Side-chain replacements in a minibinder against a tail assembly protein

The target was a tail assembly protein, modelled with the sequence: MIITTKDLQPVSYCARGARRWFAEHGLDWSKFVFEGLPEEDILATGDPMAIKLVEEARRRAAEEDK

The starting minibinder had the sequence: NVTRYRNARAEVDGLDLTLIEAIVDSNGRATATVLVDNTGDVVTGTVVFADPDDAYVAVRFTHRGRTYDAEFDDVEVIQ

Here is the predicted structure of the unmutated complex.
Amino acid sequence: MIITTKDLQPVSYCARGARRWFAEHGLDWSKFVFEGLPEEDILATGDPMAIKLVEEARRRAAEEDK
Amino acid sequence: NVTRYRNARAEVDGLDLTLIEAIVDSNGRATATVLVDNTGDVVTGTVVFADPDDAYVAVRFTHRGRTYDAEFDDVEVIQ
Repeated sequence: MIITTKDLQPVSYCARGARRWFAEHGLDWSKFVFEGLPEEDILATGDPMAIKLVEEARRRAAEEDK
Repeated sequence: NVTRYRNARAEVDGLDLTLIEAIVDSNGRATATVLVDNTGDVVTGTVVFADPDDAYVAVRFTHRGRTYDAEFDDVEVIQ
């Protein structure tokens, strides 16, 4: 599943905090903002915030299928 | 409500850019006007992401048949 900036708002990330978090974990912010990242790349950080981000994205996707 | 973002510079893939104005509103408008300083061309692009608290705008535009992704920091925020 591709995670995008649309998934940031529900988990209360501001752009500055999210950009810093991406840099700290070696994630490509530019690719994320313009293309999105696979959930596997985000989860590979091992950070609890990555789990929150991916779980919210999965929840949103399930709601949109209804 | 409408937020405007102005007067920032960026460089991407050999282009020197000036963000003339990006407009983001609650009705789904998300447009940007970008000056390509190298050529003097003014192009219209799409705001992909913006955060007024971070003074940050990410814009996608097409110039001479090529798509560019530009990030503008330290933008002037007008609300």

All structures and binding outcomes described here were computed rather than measured.

The first mutant of the binder carried D37E/D54I, which increased predicted binding. Loop residue D54 had rested against target R16 and formed a salt bridge with target R19. Isoleucine gave up that bridge but reached both A15 and R16 of the target, suggesting that nonpolar contact suited this helical patch. Position 37 made no lasting contact, although its contribution was not isolated. This mutant became the baseline, the best design so far, on which further replacements were made.

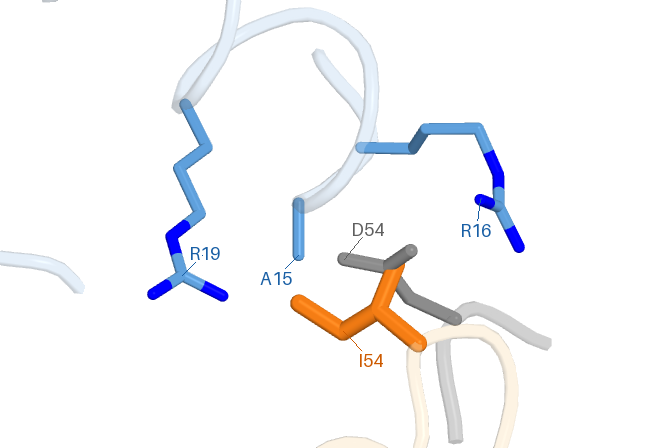
D54I beside target A15, R16 and R19, with the old side chain in gray, the new one in orange and target residues in blue. Dashes in these pictures mark polar contacts in a single prediction; the text goes by what most predictions agree on, which may be fewer bonds.

The binder bearing A58M/A70L was predicted to fall far short of the baseline. On strand 5, M58 still met target F34, while L70 on strand 6 lost alanine's marginal contact with it. The binder shifted, drawing its F49 away from target A15 and W29, possibly because the larger side chains did not fit the original arrangement.

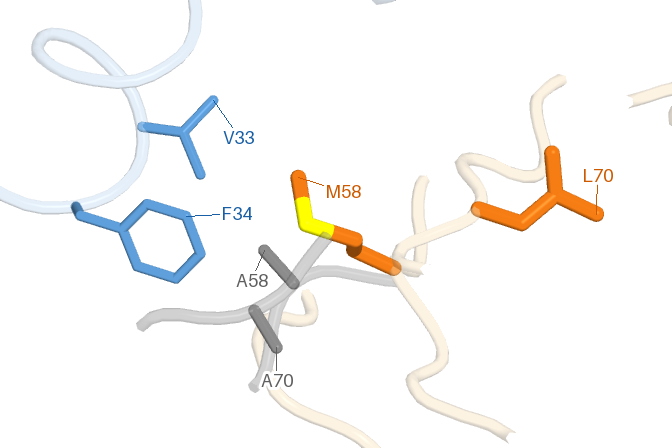
A58M/A70L beside target V33 and F34.

Next came R60F/D69T, which greatly underperformed the baseline in modelled binding. R60 on strand 5 had hydrogen-bonded to the backbone of target F34, and D69 on strand 6 had lain against the same residue. The mutant could not be placed reliably on the target, so its new contacts and the responsible replacement remained unknown.

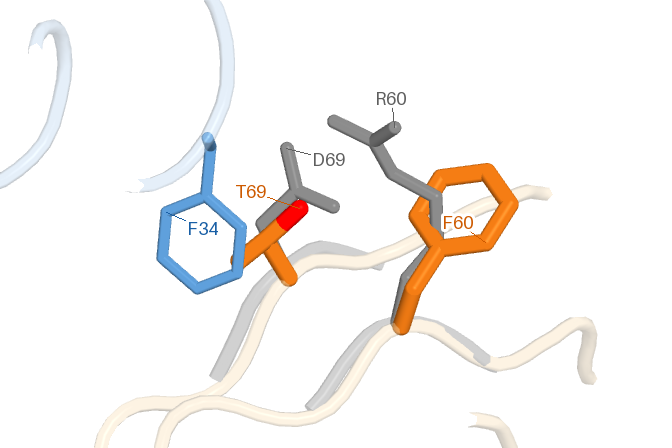
R60F/D69T laid onto the earlier design's pose, beside target F34.

L35R/A55G rendered the binder less potent in the prediction. Neither position, on strands 3 and 5 respectively, engaged the target steadily before or after replacement. Binder F49 lost its contact with target V33, which suggested an indirect effect that the local contacts did not explain.

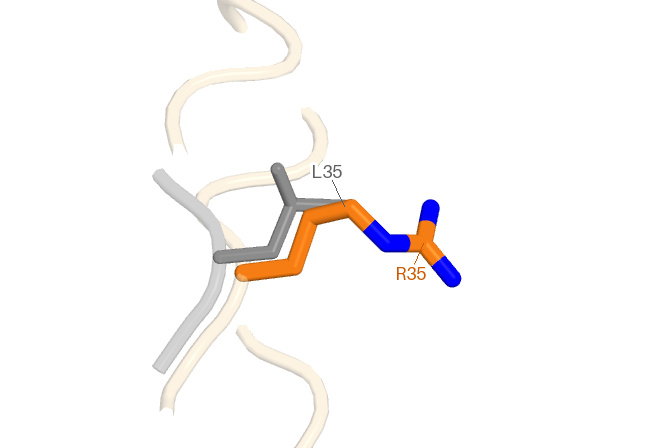
L35R, with no target residue close enough to be drawn.

T3I/D69N yielded a binder expected to grip the target more firmly, and both replacements entered the baseline. Position 3 on strand 1 remained outside the interface, and N69 lay against target F34 as aspartate had. Removing a negative charge beside an aromatic ring may have helped, but the unchanged contacts offered no clear explanation.

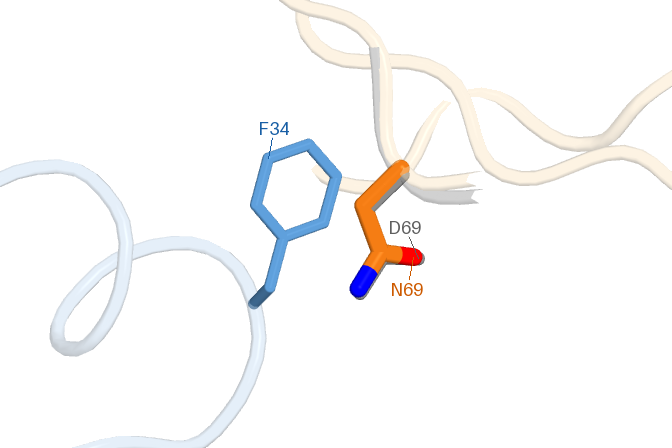
D69N beside target F34.

According to the structural model, D53N/Y56F sharply decreased binding. Loop position 53 kept its backbone hydrogen bond to target R16. On strand 5, F56 still leaned on target R19 but lacked the hydroxyl through which tyrosine had bonded to target W29. That bond was the visible loss, although the reduced polarity at 56 or the charge removed at 53 could also have mattered.

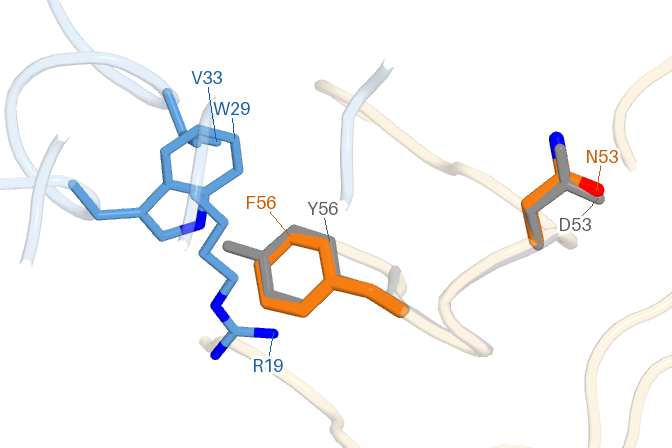
D53N/Y56F beside target R19, W29 and V33.

The mutant bearing I54V/R60K/A70W/E71N performed far below the baseline in the prediction, with no dependable binding geometry. E71 on strand 6 had hydrogen-bonded to target S30 and lain against S30 and F34, a reach that the shorter asparagine might not match. However, the contacting side chains at 54 and 60 also shrank, and position 70 gained a bulky ring, so the cause was unresolved.

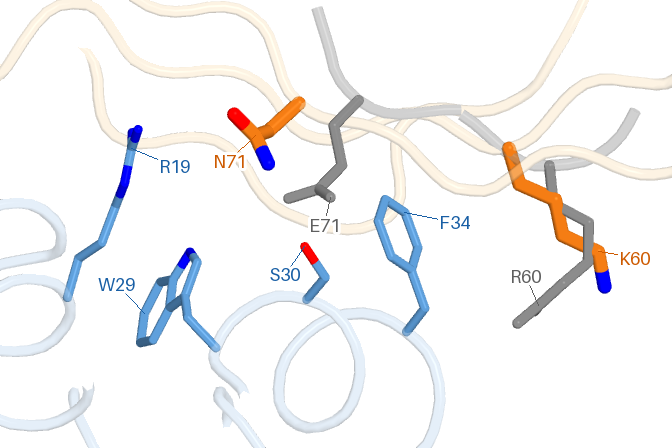
R60K/E71N beside target R19, W29, S30 and F34.

With A70V/E71M, computed binding was again far weaker than the baseline's, and the binder's placement was uncertain. A70 had only grazed target F34. Methionine at 71 preserved length but removed the carboxylate that had bonded to target S30, consistent with a need for a good hydrogen-bond acceptor there, although valine may have contributed.

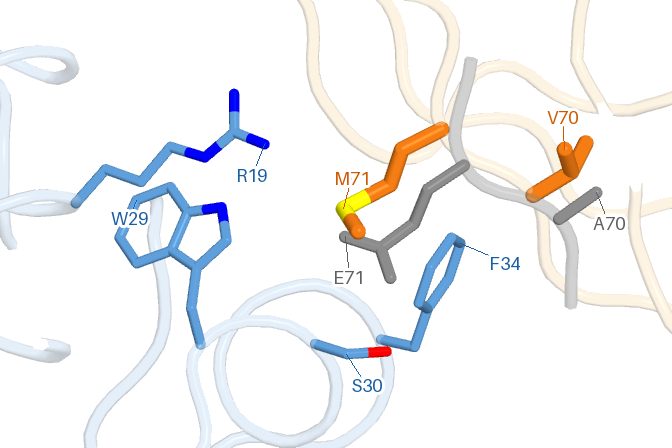
A70V/E71M beside target R19, W29, S30 and F34.

Y56R/R60Q/E71A/D73Y made the binder much less potent in the model, which gave no trustworthy complex. The four original side chains had supplied hydrogen bonds to target W29, F34 and S30 and, from loop residue D73, a salt bridge to target R19. Removing that acid while placing arginine near R19 plausibly turned attraction into repulsion.

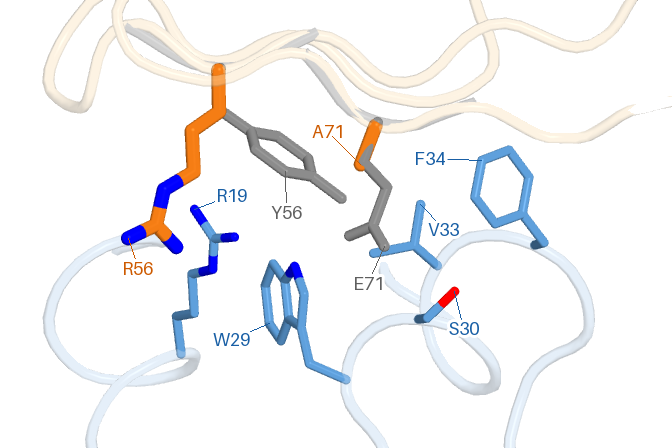
Y56R/E71A laid onto the earlier design's pose, beside target R19, W29, S30, V33 and F34.

D16R/A55R/R60H/D74P produced a binder predicted to hold the target more firmly, and it became the baseline. Binder positions 16, 55 and 74 had no persistent target contact in either form, and H60 lost arginine's bond to the target F34 backbone. Binder I54 gained contact with target R19, while binder Y56 left R19 and lay against target W29 and V33 without its hydrogen bond. Better packing may have outweighed the two lost bonds, but no single replacement could be credited.

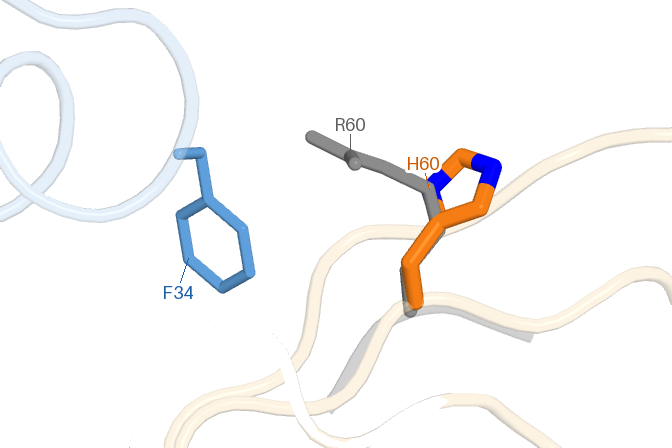
R60H beside target F34.

The structural model indicated that Y56L/V59D greatly reduced binding, and it settled on no convincing arrangement. Leucine removed the ring that had covered target W29 and V33. V59 on strand 5 had only brushed target F34, so aspartate, a charged residue poorly suited to strands, may instead have disturbed the binder's own sheet.

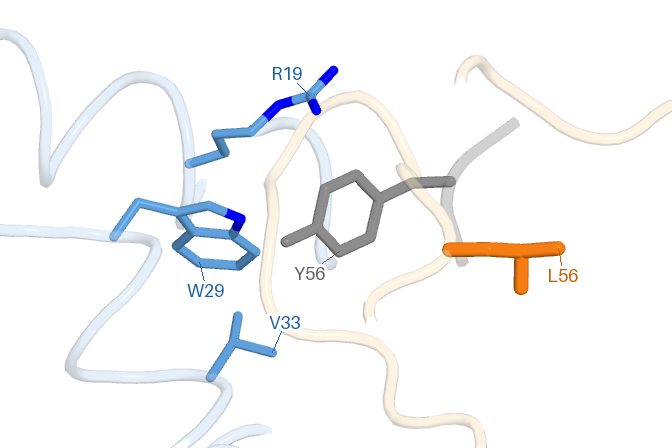
Y56L laid onto the earlier design's pose, beside target R19, W29 and V33.

The binder bearing D51N/D53Y/E71K/D73Y was computed to trail the baseline by a wide margin and could not be positioned with confidence. The four acids had contacted target A15, R16, S30 and R19, respectively. Removing them and adding a lysine probably made the binder a poorer electrostatic partner for a site presenting two arginines.

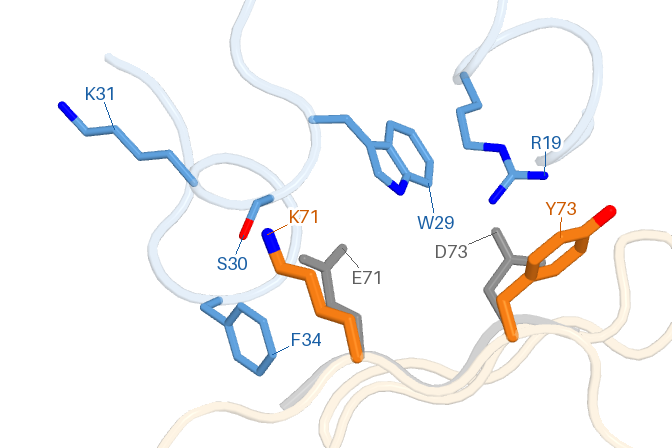
E71K/D73Y laid onto the earlier design's pose, beside target R19, W29, S30, K31 and F34.

A mutant carrying I54S/V59F bound far less well than the baseline in the prediction. Isoleucine had spanned target A15, R16 and R19, whereas the small, polar serine retained only R16, a likely source of the decline. F59 remained at the fringe of target F34. Binder Y56 recovered its contact with target R19 and its bond to W29 while leaving V33, but this did not rescue the design.

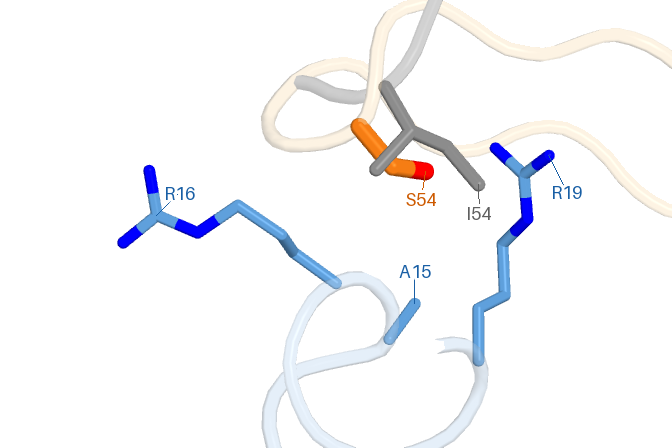
I54S beside target A15, R16 and R19.

F49M/I54Q left the binder with much lower predicted potency and no well-defined placement. F49 on strand 4 had bridged target T5, A15, W29 and V33. Flexible methionine may have filled that largely nonpolar surface less well than a flat ring, while glutamine made position 54 polar at the same time.

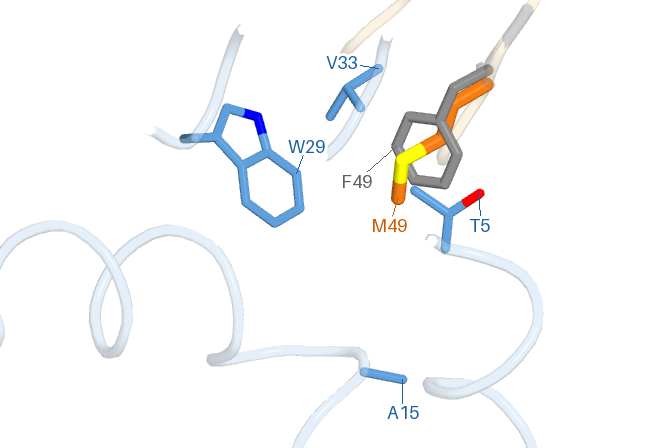
F49M beside target T5, A15, W29 and V33.

V48A/A58I gave a binder whose modelled grip was far looser than the baseline's. Both positions, on strands 4 and 5, still touched target F34, but the binder moved. Its F49 left target A15 and W29 for F34, and its D51 left target A15 for T5 and K6. The similar displacement with A58M/A70L suggested that position 58 had little room for a larger side chain.

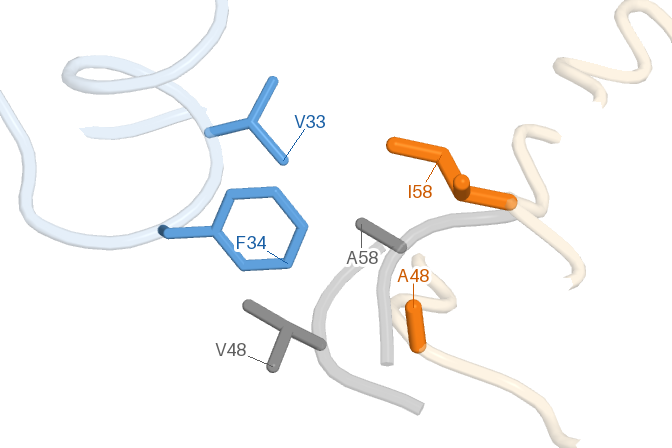
V48A/A58I beside target V33 and F34.

In the structural model, F49L/N69F strongly decreased binding and left the bound orientation in doubt. Leucine kept position 49 hydrophobic but offered less surface to target T5, A15, W29 and V33. Phenylalanine at 69 may also have crowded target F34, where asparagine had fitted; the two effects were not separable.

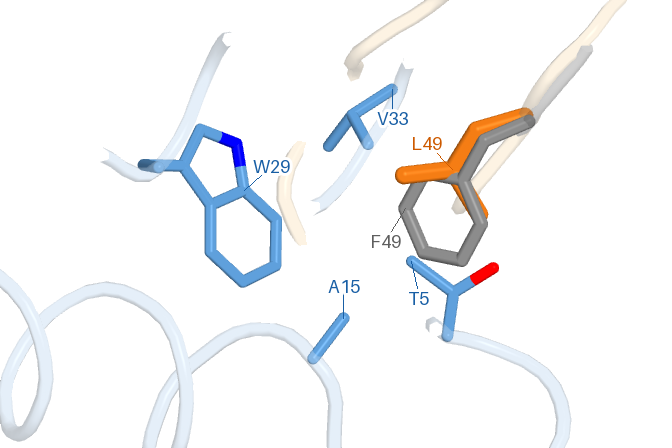
F49L laid onto the earlier design's pose, beside target T5, A15, W29 and V33.

The binder bearing I54D/A70V was predicted to fare much worse than the baseline. Aspartate restored the salt bridge to target R19 but lost target A15, while V70, like alanine, scarcely met target F34. Binder Y56 again exchanged target V33 for R19 and the W29 hydrogen bond. As in the first mutant, nonpolar coverage at 54 appeared more valuable than charge pairing, although A70V had also featured in another unfavorable mutant.

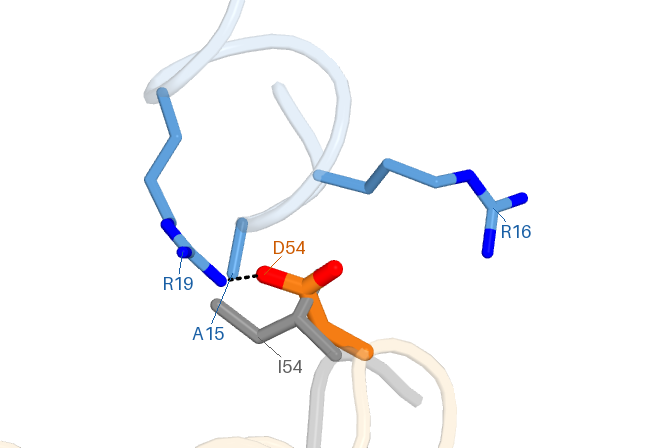
I54D beside target A15, R16 and R19.

Carrying Y56M/A58L, the binder fell well below the baseline in computed binding, a large loss accompanied by an unreliable structure for the complex. The replacements removed the aromatic ring from target W29 and V33 and added bulk against target F34. Either could have been harmful, given the earlier mutants at these positions.

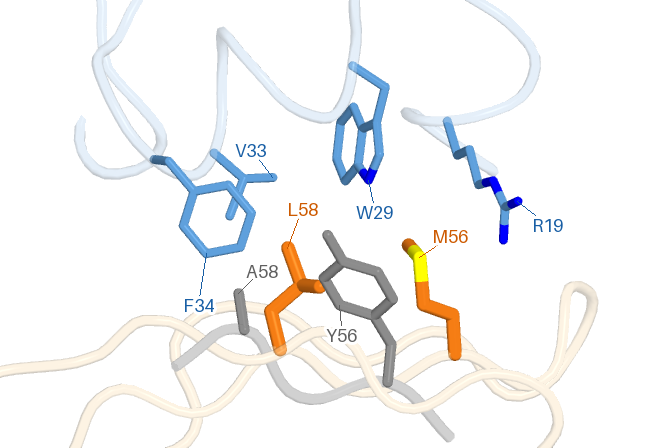
Y56M/A58L beside target R19, W29, V33 and F34.

I54K/V59M rendered the binder far less potent by prediction, and no credible binding mode emerged. Lysine introduced a positive charge where isoleucine had lain against target A15, R16 and R19, making repulsion a reasonable explanation. V59 had been peripheral to target F34, but an effect of methionine could not be excluded.

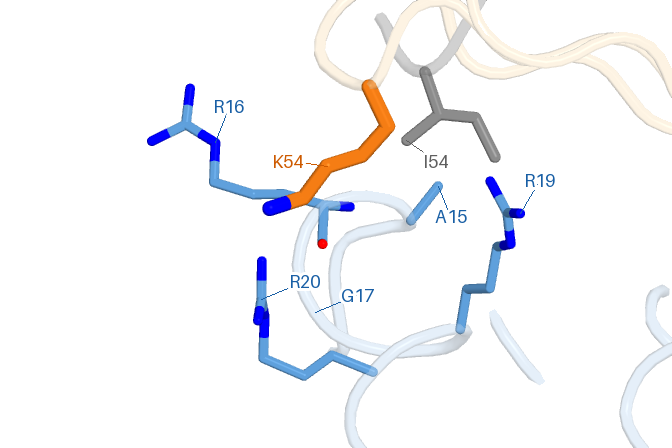
I54K beside target A15, R16, G17, R19 and R20.

The best design overall carried T3I/D16R/D37E/D54I/A55R/R60H/D69N/D74P. It was predicted to bind far better than the starting design, with a confidently modelled interface, and had the sequence: NVIRYRNARAEVDGLRLTLIEAIVDSNGRATATVLVENTGDVVTGTVVFADPDIRYVAVHFTHRGRTYNAEFDPVEVIQ

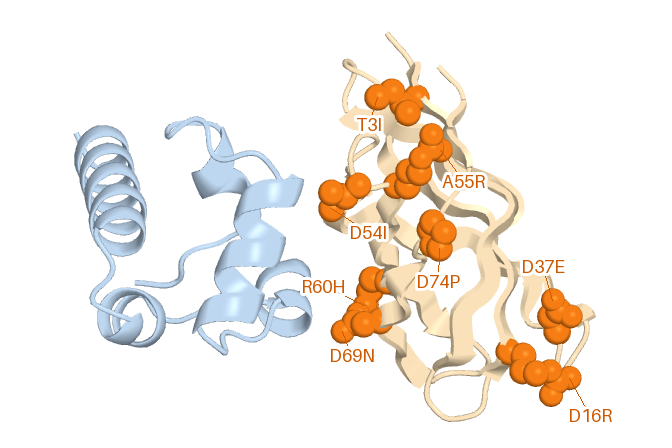
The final complex, with the target in pale blue, the binder in pale orange and side chains that differ from the start as orange spheres.

Taken together, the predictions favored a binder whose strands covered the target's helical, largely nonpolar patch. Aromatic side chains were preferred at binder F49, against target T5, A15, W29 and V33, and at binder Y56, specifically tyrosine, against target W29 and V33. Hydrophobic I54 spanned target A15, R16 and R19, while binder V48, a small A58 and a neutral N69 surrounded target F34. Acidic binder residues completed the interface, with D51 against target A15, D53 in a backbone hydrogen bond with target R16, E71 bonded to target S30 and D73 paired with target R19.

The predictions disfavored mutants that enlarged binder positions 58 or 70, removed the rings at 49 or 56, made 54 polar or charged, or replaced V59 or the acids at 71 and 73. Because replacements always came in combination, these preferences remained inferences, but they pointed to close nonpolar packing with acidic support as a better guide than the number of hydrogen bonds.